Designing a minibinder against a bacterial MBL fold metallo-hydrolase

The site on this bacterial MBL fold metallo-hydrolase posed a problem of mixed chemistry. Its strands and loops placed hydrophobic side chains among charged groups and exposed backbone, so a binder had to cover nonpolar surface while compensating any polar atoms it took away from water. All structures and binding effects described here were inferred by computation, and none was observed in an experiment.

Target sequence: MLDELTVTVLAEDSVPYESPLLGQHGVSYWLEAEREGITKRILVDVGQNPEALLFNIEKLAIPLSQTDAIVLTHCHYDHTKGLARVLEAIGKKNVPVIAHPALFRLNFVTDPFFQHVGVMQGDRPEDLRAKGGELVLVSGPLQLMPGLSTTGEVPRVTDFEEVGIALSTLDGNGRVVPDRMPDDLSLAARIKDRGIVLVTGCSHAGIINILRHVAARGEKLEAVIGGLHLVEASDERIEKTVRALAEYSPSLVAAGHCTGFRAQAALYRMLGERFSTMGAGSVFRFA

Starting minibinder, 85 residues: MAINLKGANLTDEERAAILSSPEYKEFKSEKLEGKDELGRQLWLNILRLLLAGASRAVVERNARVFGFSSDDDPELAELLAEAYS

Backbone model:
Amino acid sequence: MLDELTVTVLAEDSVPYESPLLGQHGVSYWLEAEREGITKRILVDVGQNPEALLFNIEKLAIPLSQTDAIVLTHCHYDHTKGLARVLEAIGKKNVPVIAHPALFRLNFVTDPFFQHVGVMQGDRPEDLRAKGGELVLVSGPLQLMPGLSTTGEVPRVTDFEEVGIALSTLDGNGRVVPDRMPDDLSLAARIKDRGIVLVTGCSHAGIINILRHVAARGEKLEAVIGGLHLVEASDERIEKTVRALAEYSPSLVAAGHCTGFRAQAALYRMLGERFSTMGAGSVFRFA
Amino acid sequence: MAINLKGANLTDEERAAILSSPEYKEFKSEKLEGKDELGRQLWLNILRLLLAGASRAVVERNARVFGFSSDDDPELAELLAEAYS
Repeated sequence: MLDELTVTVLAEDSVPYESPLLGQHGVSYWLEAEREGITKRILVDVGQNPEALLFNIEKLAIPLSQTDAIVLTHCHYDHTKGLARVLEAIGKKNVPVIAHPALFRLNFVTDPFFQHVGVMQGDRPEDLRAKGGELVLVSGPLQLMPGLSTTGEVPRVTDFEEVGIALSTLDGNGRVVPDRMPDDLSLAARIKDRGIVLVTGCSHAGIINILRHVAARGEKLEAVIGGLHLVEASDERIEKTVRALAEYSPSLVAAGHCTGFRAQAALYRMLGERFSTMGAGSVFRFA
Repeated sequence: MAINLKGANLTDEERAAILSSPEYKEFKSEKLEGKDELGRQLWLNILRLLLAGASRAVVERNARVFGFSSDDDPELAELLAEAYS
């Protein structure tokens, strides 16, 4: 179990009142996890505009050159675009880039026309390797340190959760099929005397599916930080999600990015002071 | 028992076949036998990293975070020597 976790939001759609930071459509988190005097520094996603991200990193005095690993929560461009540029700024060799094996697949929308929304040119495997990245593509959970793990591929067990957007991919025969986003993963941090802190990108797997997966042994949920992908959800989907989340009795739900205003309002009504927005520069500390 | 742990040359189908095989399950069980919880977590990670094609440097750094080194653990040293030979 960890002794301490600090989550710093490096990139987000919003910027707090009077902040000098830059917003962008996309997310990035800086995690500092400590156990028994050892601190590990994890970069989770990189937004879509690396220059805005690097600007915020400098303003926040983030020690980017000390990055121990990078985790990509899923393939979408607003989480992965500019990773090669960020790896260049890190300036290290053999930096693990941890993601699902399906990360680099074609992921696209077809309406009104074809548009690729997955990993862009300039951030393909060879580009990342050229900048010191080492791809670690695993479908199962991976422990970054004792008490900090990726979820791996999340089982889909709820009857009300879906990807939240109409996405397509190609099957092995080149046919267009629905994309179920098997690559959607999150991080679970287990904090001594507090419980689980879940850090998620967009929760395309379904936030309750994720919680059932990471808290399957009845562990206490301390916090959820990230996007819940409810921006286009029906009122019914939002209500079911918020009620199920509240049953976990979290001390904090910090939700932004793809969550959407209607869902944030519903979260605030249900959770009160336990709900928070998040924006570029937000900091959440658990000790 | 011979299991290909050099994941860099494996297809996704080959990797899935290894992960579901009785041979891998037995190999995994043998590596986990007699270990405490921290040791079990480490050895599961090592096997996953090897099947993912991770470099020796990445595997060694992950082991150190769990308090293990191939310099001090003969079982780990043997595994890595075989995997990266």

The starting binder met the target through helix 3, helix 4 and the loop between them. Helix 3 lay along the target loop from P141 to P146, the connecting loop reached target E134, and helix 4 extended from target N94 and P96 to K40 and M145. Each variant was made from the best design so far, the incumbent, and compared with it.

A57I+V65Y changed helix 4, where A57 grazed target N94 and V65 rested against target K40 and M145. With these mutations engineered in, the target was predicted to find the binder a far tighter partner. I57 now sat against target N94, while Y65 kept the valine's contacts, reached target I38 and hydrogen bonded to target D68. Binder V58 also gained contact with target N94, and binder N62 a hydrogen bond to the backbone of target L144. Tyrosine probably suited this spot because its ring could cover nonpolar surface while its hydroxyl met a carboxylate, although neither mutation was tested alone. This variant became the incumbent.

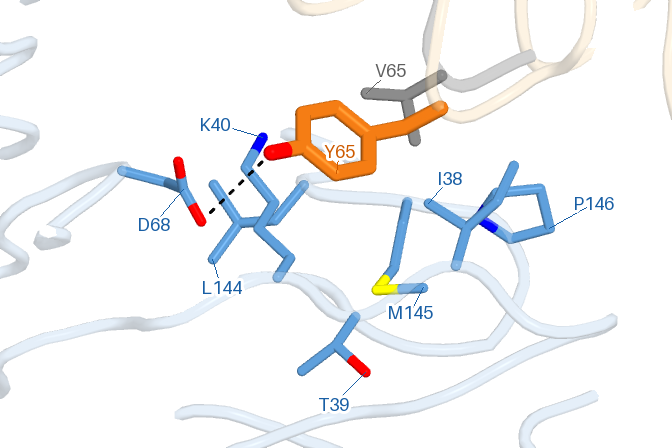
V65Y, with the old side chain gray, the new one orange, and target residues including I38, K40, D68 and M145 blue. Only one of the repeated predictions is pictured each time, with dashes for its possible hydrogen bonds; only those that persist from model to model count as bonds in the text.

N45F+A52I altered helix 3. N45 lay against target L142 and Q143 and hydrogen bonded to the Q143 backbone, while A52 only brushed the target from L135 to V138. Set against the incumbent, the variant was a far weaker binder in the prediction, and it could not be placed reliably on the target. A phenylalanine side chain cannot replace the amide's hydrogen bond, and the added bulk at either position may have held the helix away.

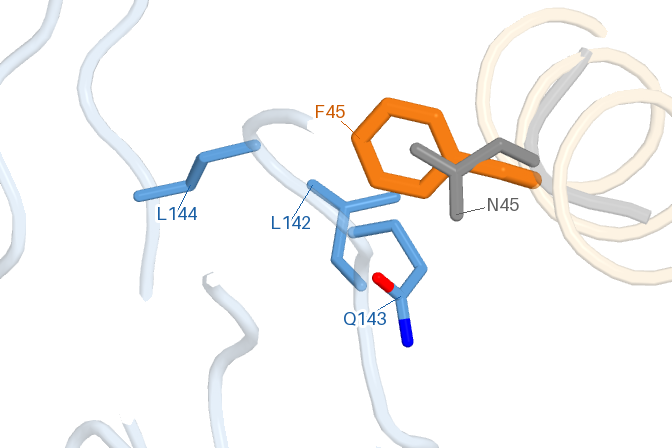
N45F overlaid on the incumbent's pose, beside target L142, Q143 and L144.

R61P+R64P replaced two arginines of helix 4. R61 hydrogen bonded to the backbone of target N94, and R64 made glancing contact with target I38. The change was computed to hurt binding badly, leaving no trustworthy model of the complex. Proline lacks the backbone NH that a helix relies on, so the likely cause was distortion of helix 4.

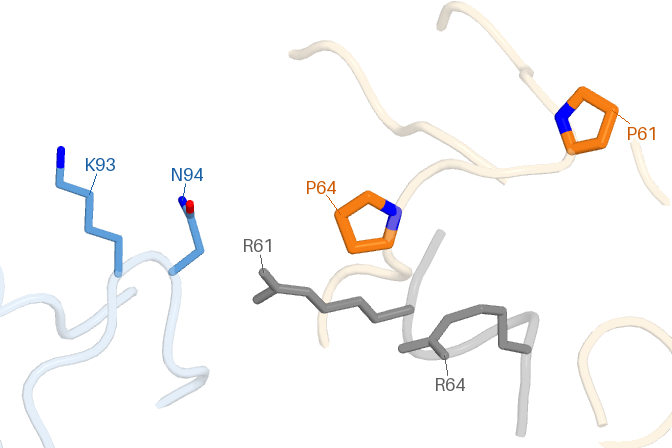
R61P+R64P overlaid on the incumbent's pose, near target K93 and N94.

V58K+F66M exchanged two hydrophobic residues of the same helix. V58 nestled among target N94, P96 and E134, and F66 covered target Q143, M145 and P146. When the binder was modified in this way, its predicted affinity fell steeply, and no dependable binding mode emerged. Lysine may have been too long and too costly to bury despite the nearby glutamate, and methionine gave up the flat face of the ring.

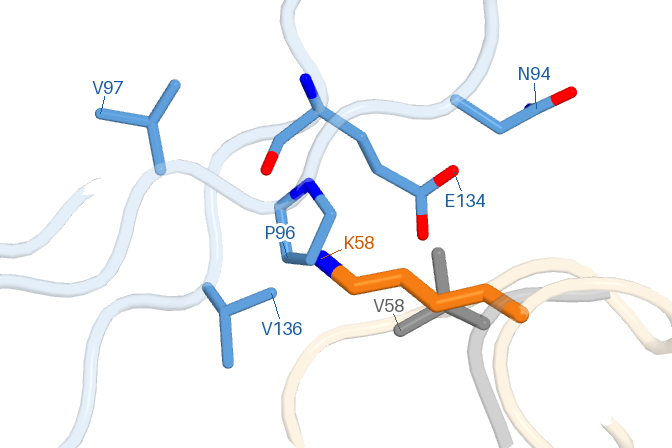
V58K superimposed on the incumbent's pose, among target N94, P96 and E134.

L38W+S55H involved L38 of helix 3, which leaned on target P146, and S55 of the connecting loop, which hydrogen bonded to target E134 through both backbone and side chain. With this pair built in, the target was expected to find the binder a much looser partner. The new contacts could not be assigned. Histidine probably could not reproduce the close fit of serine to the carboxylate, though the bulky tryptophan could also have been responsible.

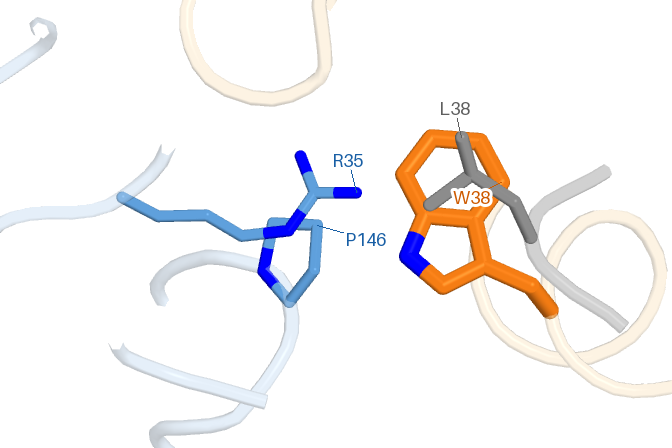
L38W superimposed on the incumbent's pose, near target R35 and P146.

In L38F+A54L, the binder leucine beside target P146 became aromatic, and loop residue A54, which skimmed target E134 and V136, grew larger. Compared with the incumbent, this variant was modelled as a far weaker binder, and its position on the target was uncertain. The loop may have had little room for leucine, or a rigid ring may have fitted poorly at position 38.

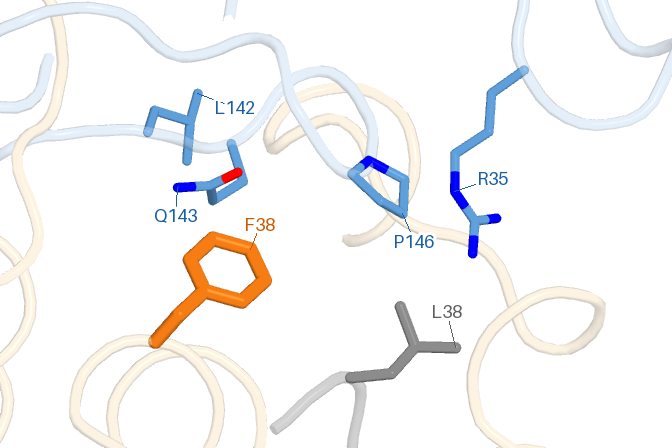
L38F laid onto the incumbent's pose, with target R35, L142, Q143 and P146.

N45T+I57Q shortened the helix 3 residue that bonded to the backbone of target Q143 and put a polar side chain on helix 4 where isoleucine touched target N94. The change was predicted to hurt binding severely, and no convincing complex was obtained. Threonine may have been too short to reach the target backbone, and its branching is unfavorable in helices. The share owed to I57Q remained unknown.

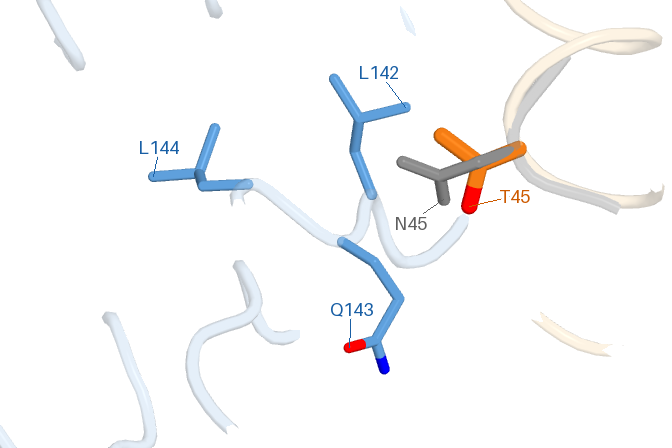
N45T laid onto the incumbent's pose, beside target L142, Q143 and L144.

L49M+R61A affected both helices. L49 of helix 3 touched target L142, and R61 of helix 4 hydrogen bonded to the backbone of target N94. With the binder so modified, its computed affinity rose. M49 still lay against target L142, A61 made no lasting contact, and binder R48 gained contact with target G140. Flexible methionine may have let helix 3 settle more snugly, while alanine may have stabilized helix 4. Whichever mattered more, the hydrogen bond from R61 appeared dispensable. Both mutations were carried forward in the new incumbent.

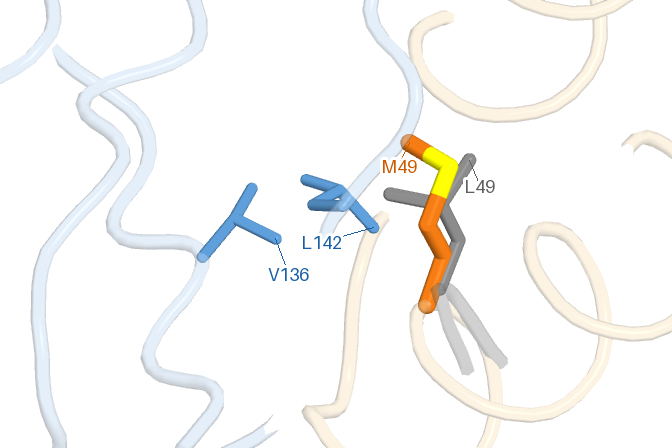
L49M beside target V136 and L142.

Q41E+L79I put a charge on helix 3 where Q41 rested on target Q143, and changed L79 of helix 5, which had no regular contact with the target. Once these mutations were introduced, the target was predicted to find the binder a looser partner. E41 only grazed target Q143 and P146, I79 stayed out of the interface, and binder R48 lost its contact with target G140. The cost of stripping water from a carboxylate was a plausible cause, although an effect of I79 on the binder's fold could not be excluded.

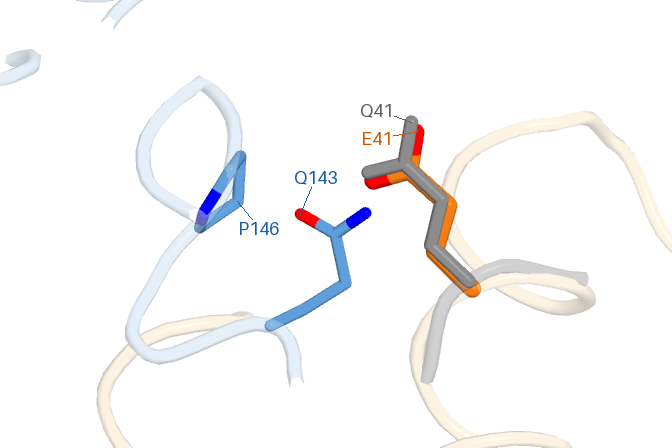
Q41E beside target Q143 and P146.

N62Y+F66L returned to helix 4, where N62 hydrogen bonded to the backbone of target Q143 and L144, and F66 lay over target Q143, M145 and P146. Next to the incumbent, the variant was a much weaker predicted binder, with no reliable placement. Tyrosine was probably too large for a spot where a compact amide had met the target backbone, and leucine offered less surface than phenylalanine.

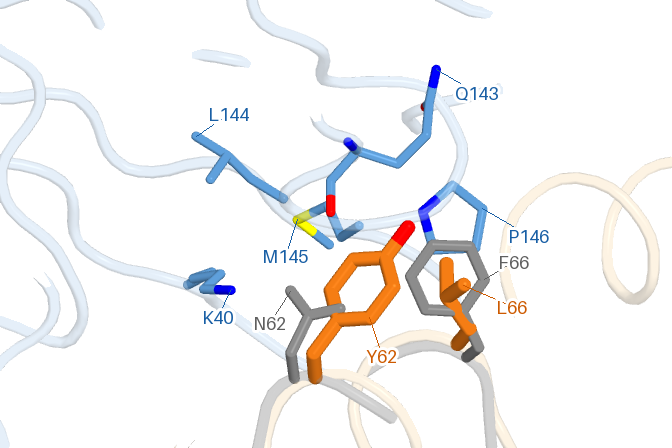
N62Y+F66L overlaid on the incumbent's pose, with target K40 and Q143 to P146.

L38R+A54L put a positive charge in place of the binder leucine touching target P146 and again enlarged the loop alanine near target E134 and V136. In the modelling, the change hurt binding greatly and left the binding mode unresolved. A54L had now fared alike with two different partners, which suggested crowding at the loop. Both variants had also lost L38, however, so the cause stayed open.

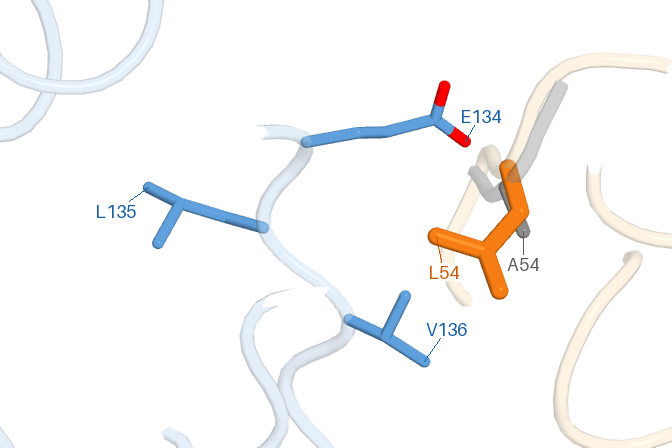
A54L overlaid on the incumbent's pose, beside target E134, L135 and V136.

A54H+S55K was confined to the connecting loop, where A54 lightly touched target E134 and V136 and S55 hydrogen bonded to that glutamate. The binder's expected affinity fell sharply with this modification, and no credible pose was found. Offering target E134 a positive charge was evidently not enough. A loop that needed small side chains to approach the target strand would account for all the variants at these positions.

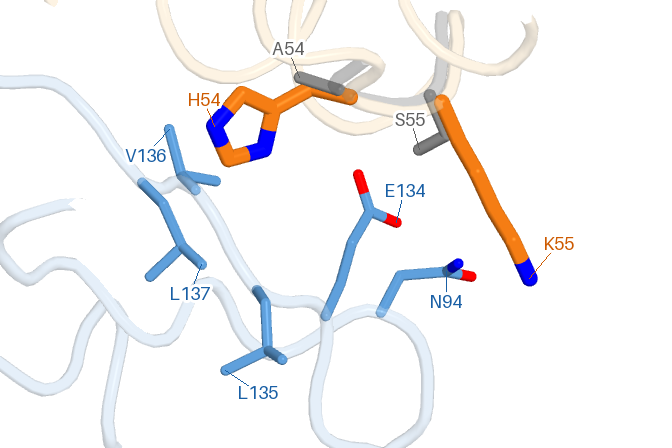
A54H+S55K superimposed on the incumbent's pose, with target N94 and E134 to L137.

Q41W+N45M made two amides of helix 3 hydrophobic. Q41 contacted target Q143, and N45 bonded to that residue's backbone while touching target L142. With both mutations installed, the target was computed to find the binder a far looser partner. The complex was too uncertain to show new contacts, but methionine may have covered a polar backbone group without satisfying it, and tryptophan may have been too bulky.

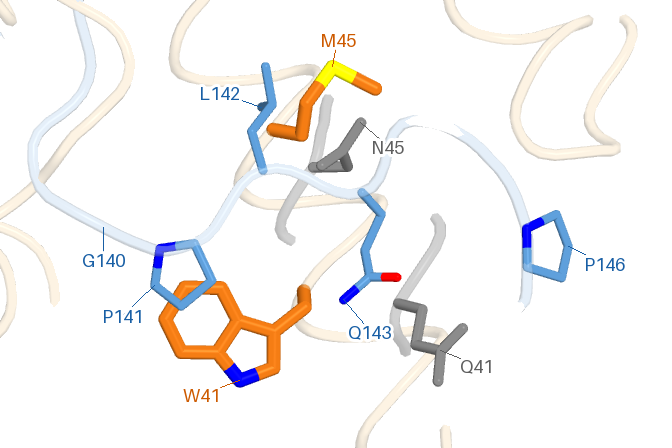
Q41W+N45M laid onto the incumbent's pose, with target G140 to Q143 and P146.

L38E+F66H placed polar residues around target P146, which both binder L38 and F66 touched, the latter also meeting target Q143 and M145. Relative to the incumbent, the variant was predicted to be a weaker binder. H66 kept the phenylalanine's contacts, but E38 no longer engaged the target steadily. Binder N62 traded its hydrogen bond to the backbone of target L144 for one to target K40, and binder A52 settled against target V136. Reduced hydrophobic cover of the proline was a likely reason for the decline.

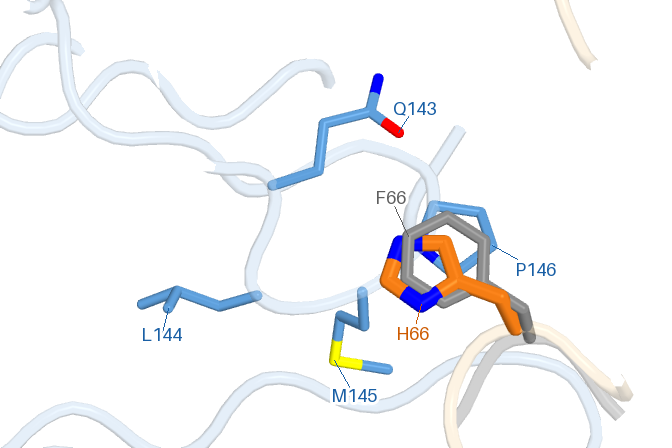
F66H beside target Q143, L144, M145 and P146.

L38K+N45Q replaced the binder leucine on target P146 with lysine and lengthened the helix 3 amide that met target L142 and Q143. The change was predicted to hurt binding a great deal. Q45 retained those contacts, including the backbone hydrogen bond, but K38 made no stable contact. Binder R48 no longer lay against target G140 and P141, binder N62 again switched from target L144 to K40, and binder F66 picked up target L144. The extra methylene of glutamine may have nudged helix 3 out of place, compounding the loss of the leucine.

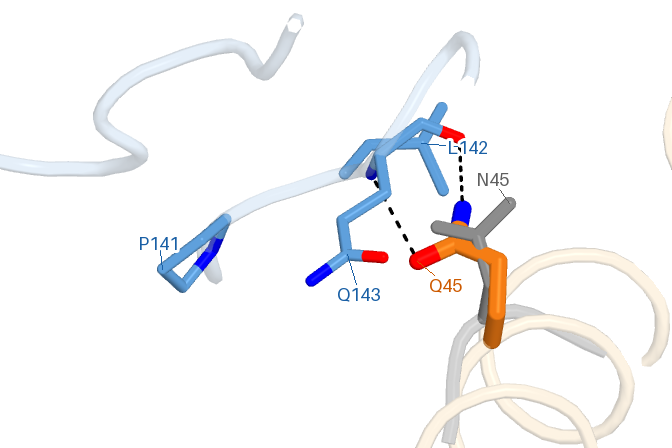
N45Q beside target P141, L142 and Q143.

The best design overall was L49M+A57I+R61A+V65Y. It was predicted to bind far better than the starting design, and its interface was modelled with confidence.

Final sequence: MAINLKGANLTDEERAAILSSPEYKEFKSEKLEGKDELGRQLWLNILRMLLAGASRIVVEANARYFGFSSDDDPELAELLAEAYS

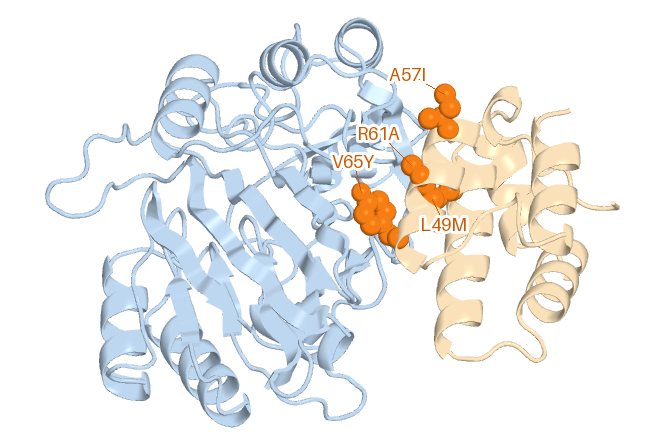
The final complex, with the target pale blue, the binder pale orange, and side chains that differ from the start as orange spheres.

The predictions favored a binder that met the target loop from G140 to P146 with backbone hydrogen bonds flanked by hydrophobic contacts. On the binder, the short amides N45 and N62, together with R48, supplied the hydrogen bonds, and neutral Q41 lay alongside. Binder L38 and F66 covered target P146, and binder M49 covered target L142. Elsewhere, the favored design had small residues at binder positions 54 and 55, with serine bonding to target E134, branched hydrophobic residues at 57 and 58 near target N94, and a tyrosine at 65 reaching target I38 and D68. Alanine sufficed at 61.

The predictions disfavored variants with prolines in helix 4, larger side chains at binder positions 52, 54, 55 or 62, charges at 38, 41 or 58, and every replacement tried for L38, N45 or F66. Because mutations always came in pairs, each of these preferences for a single position remained an inference.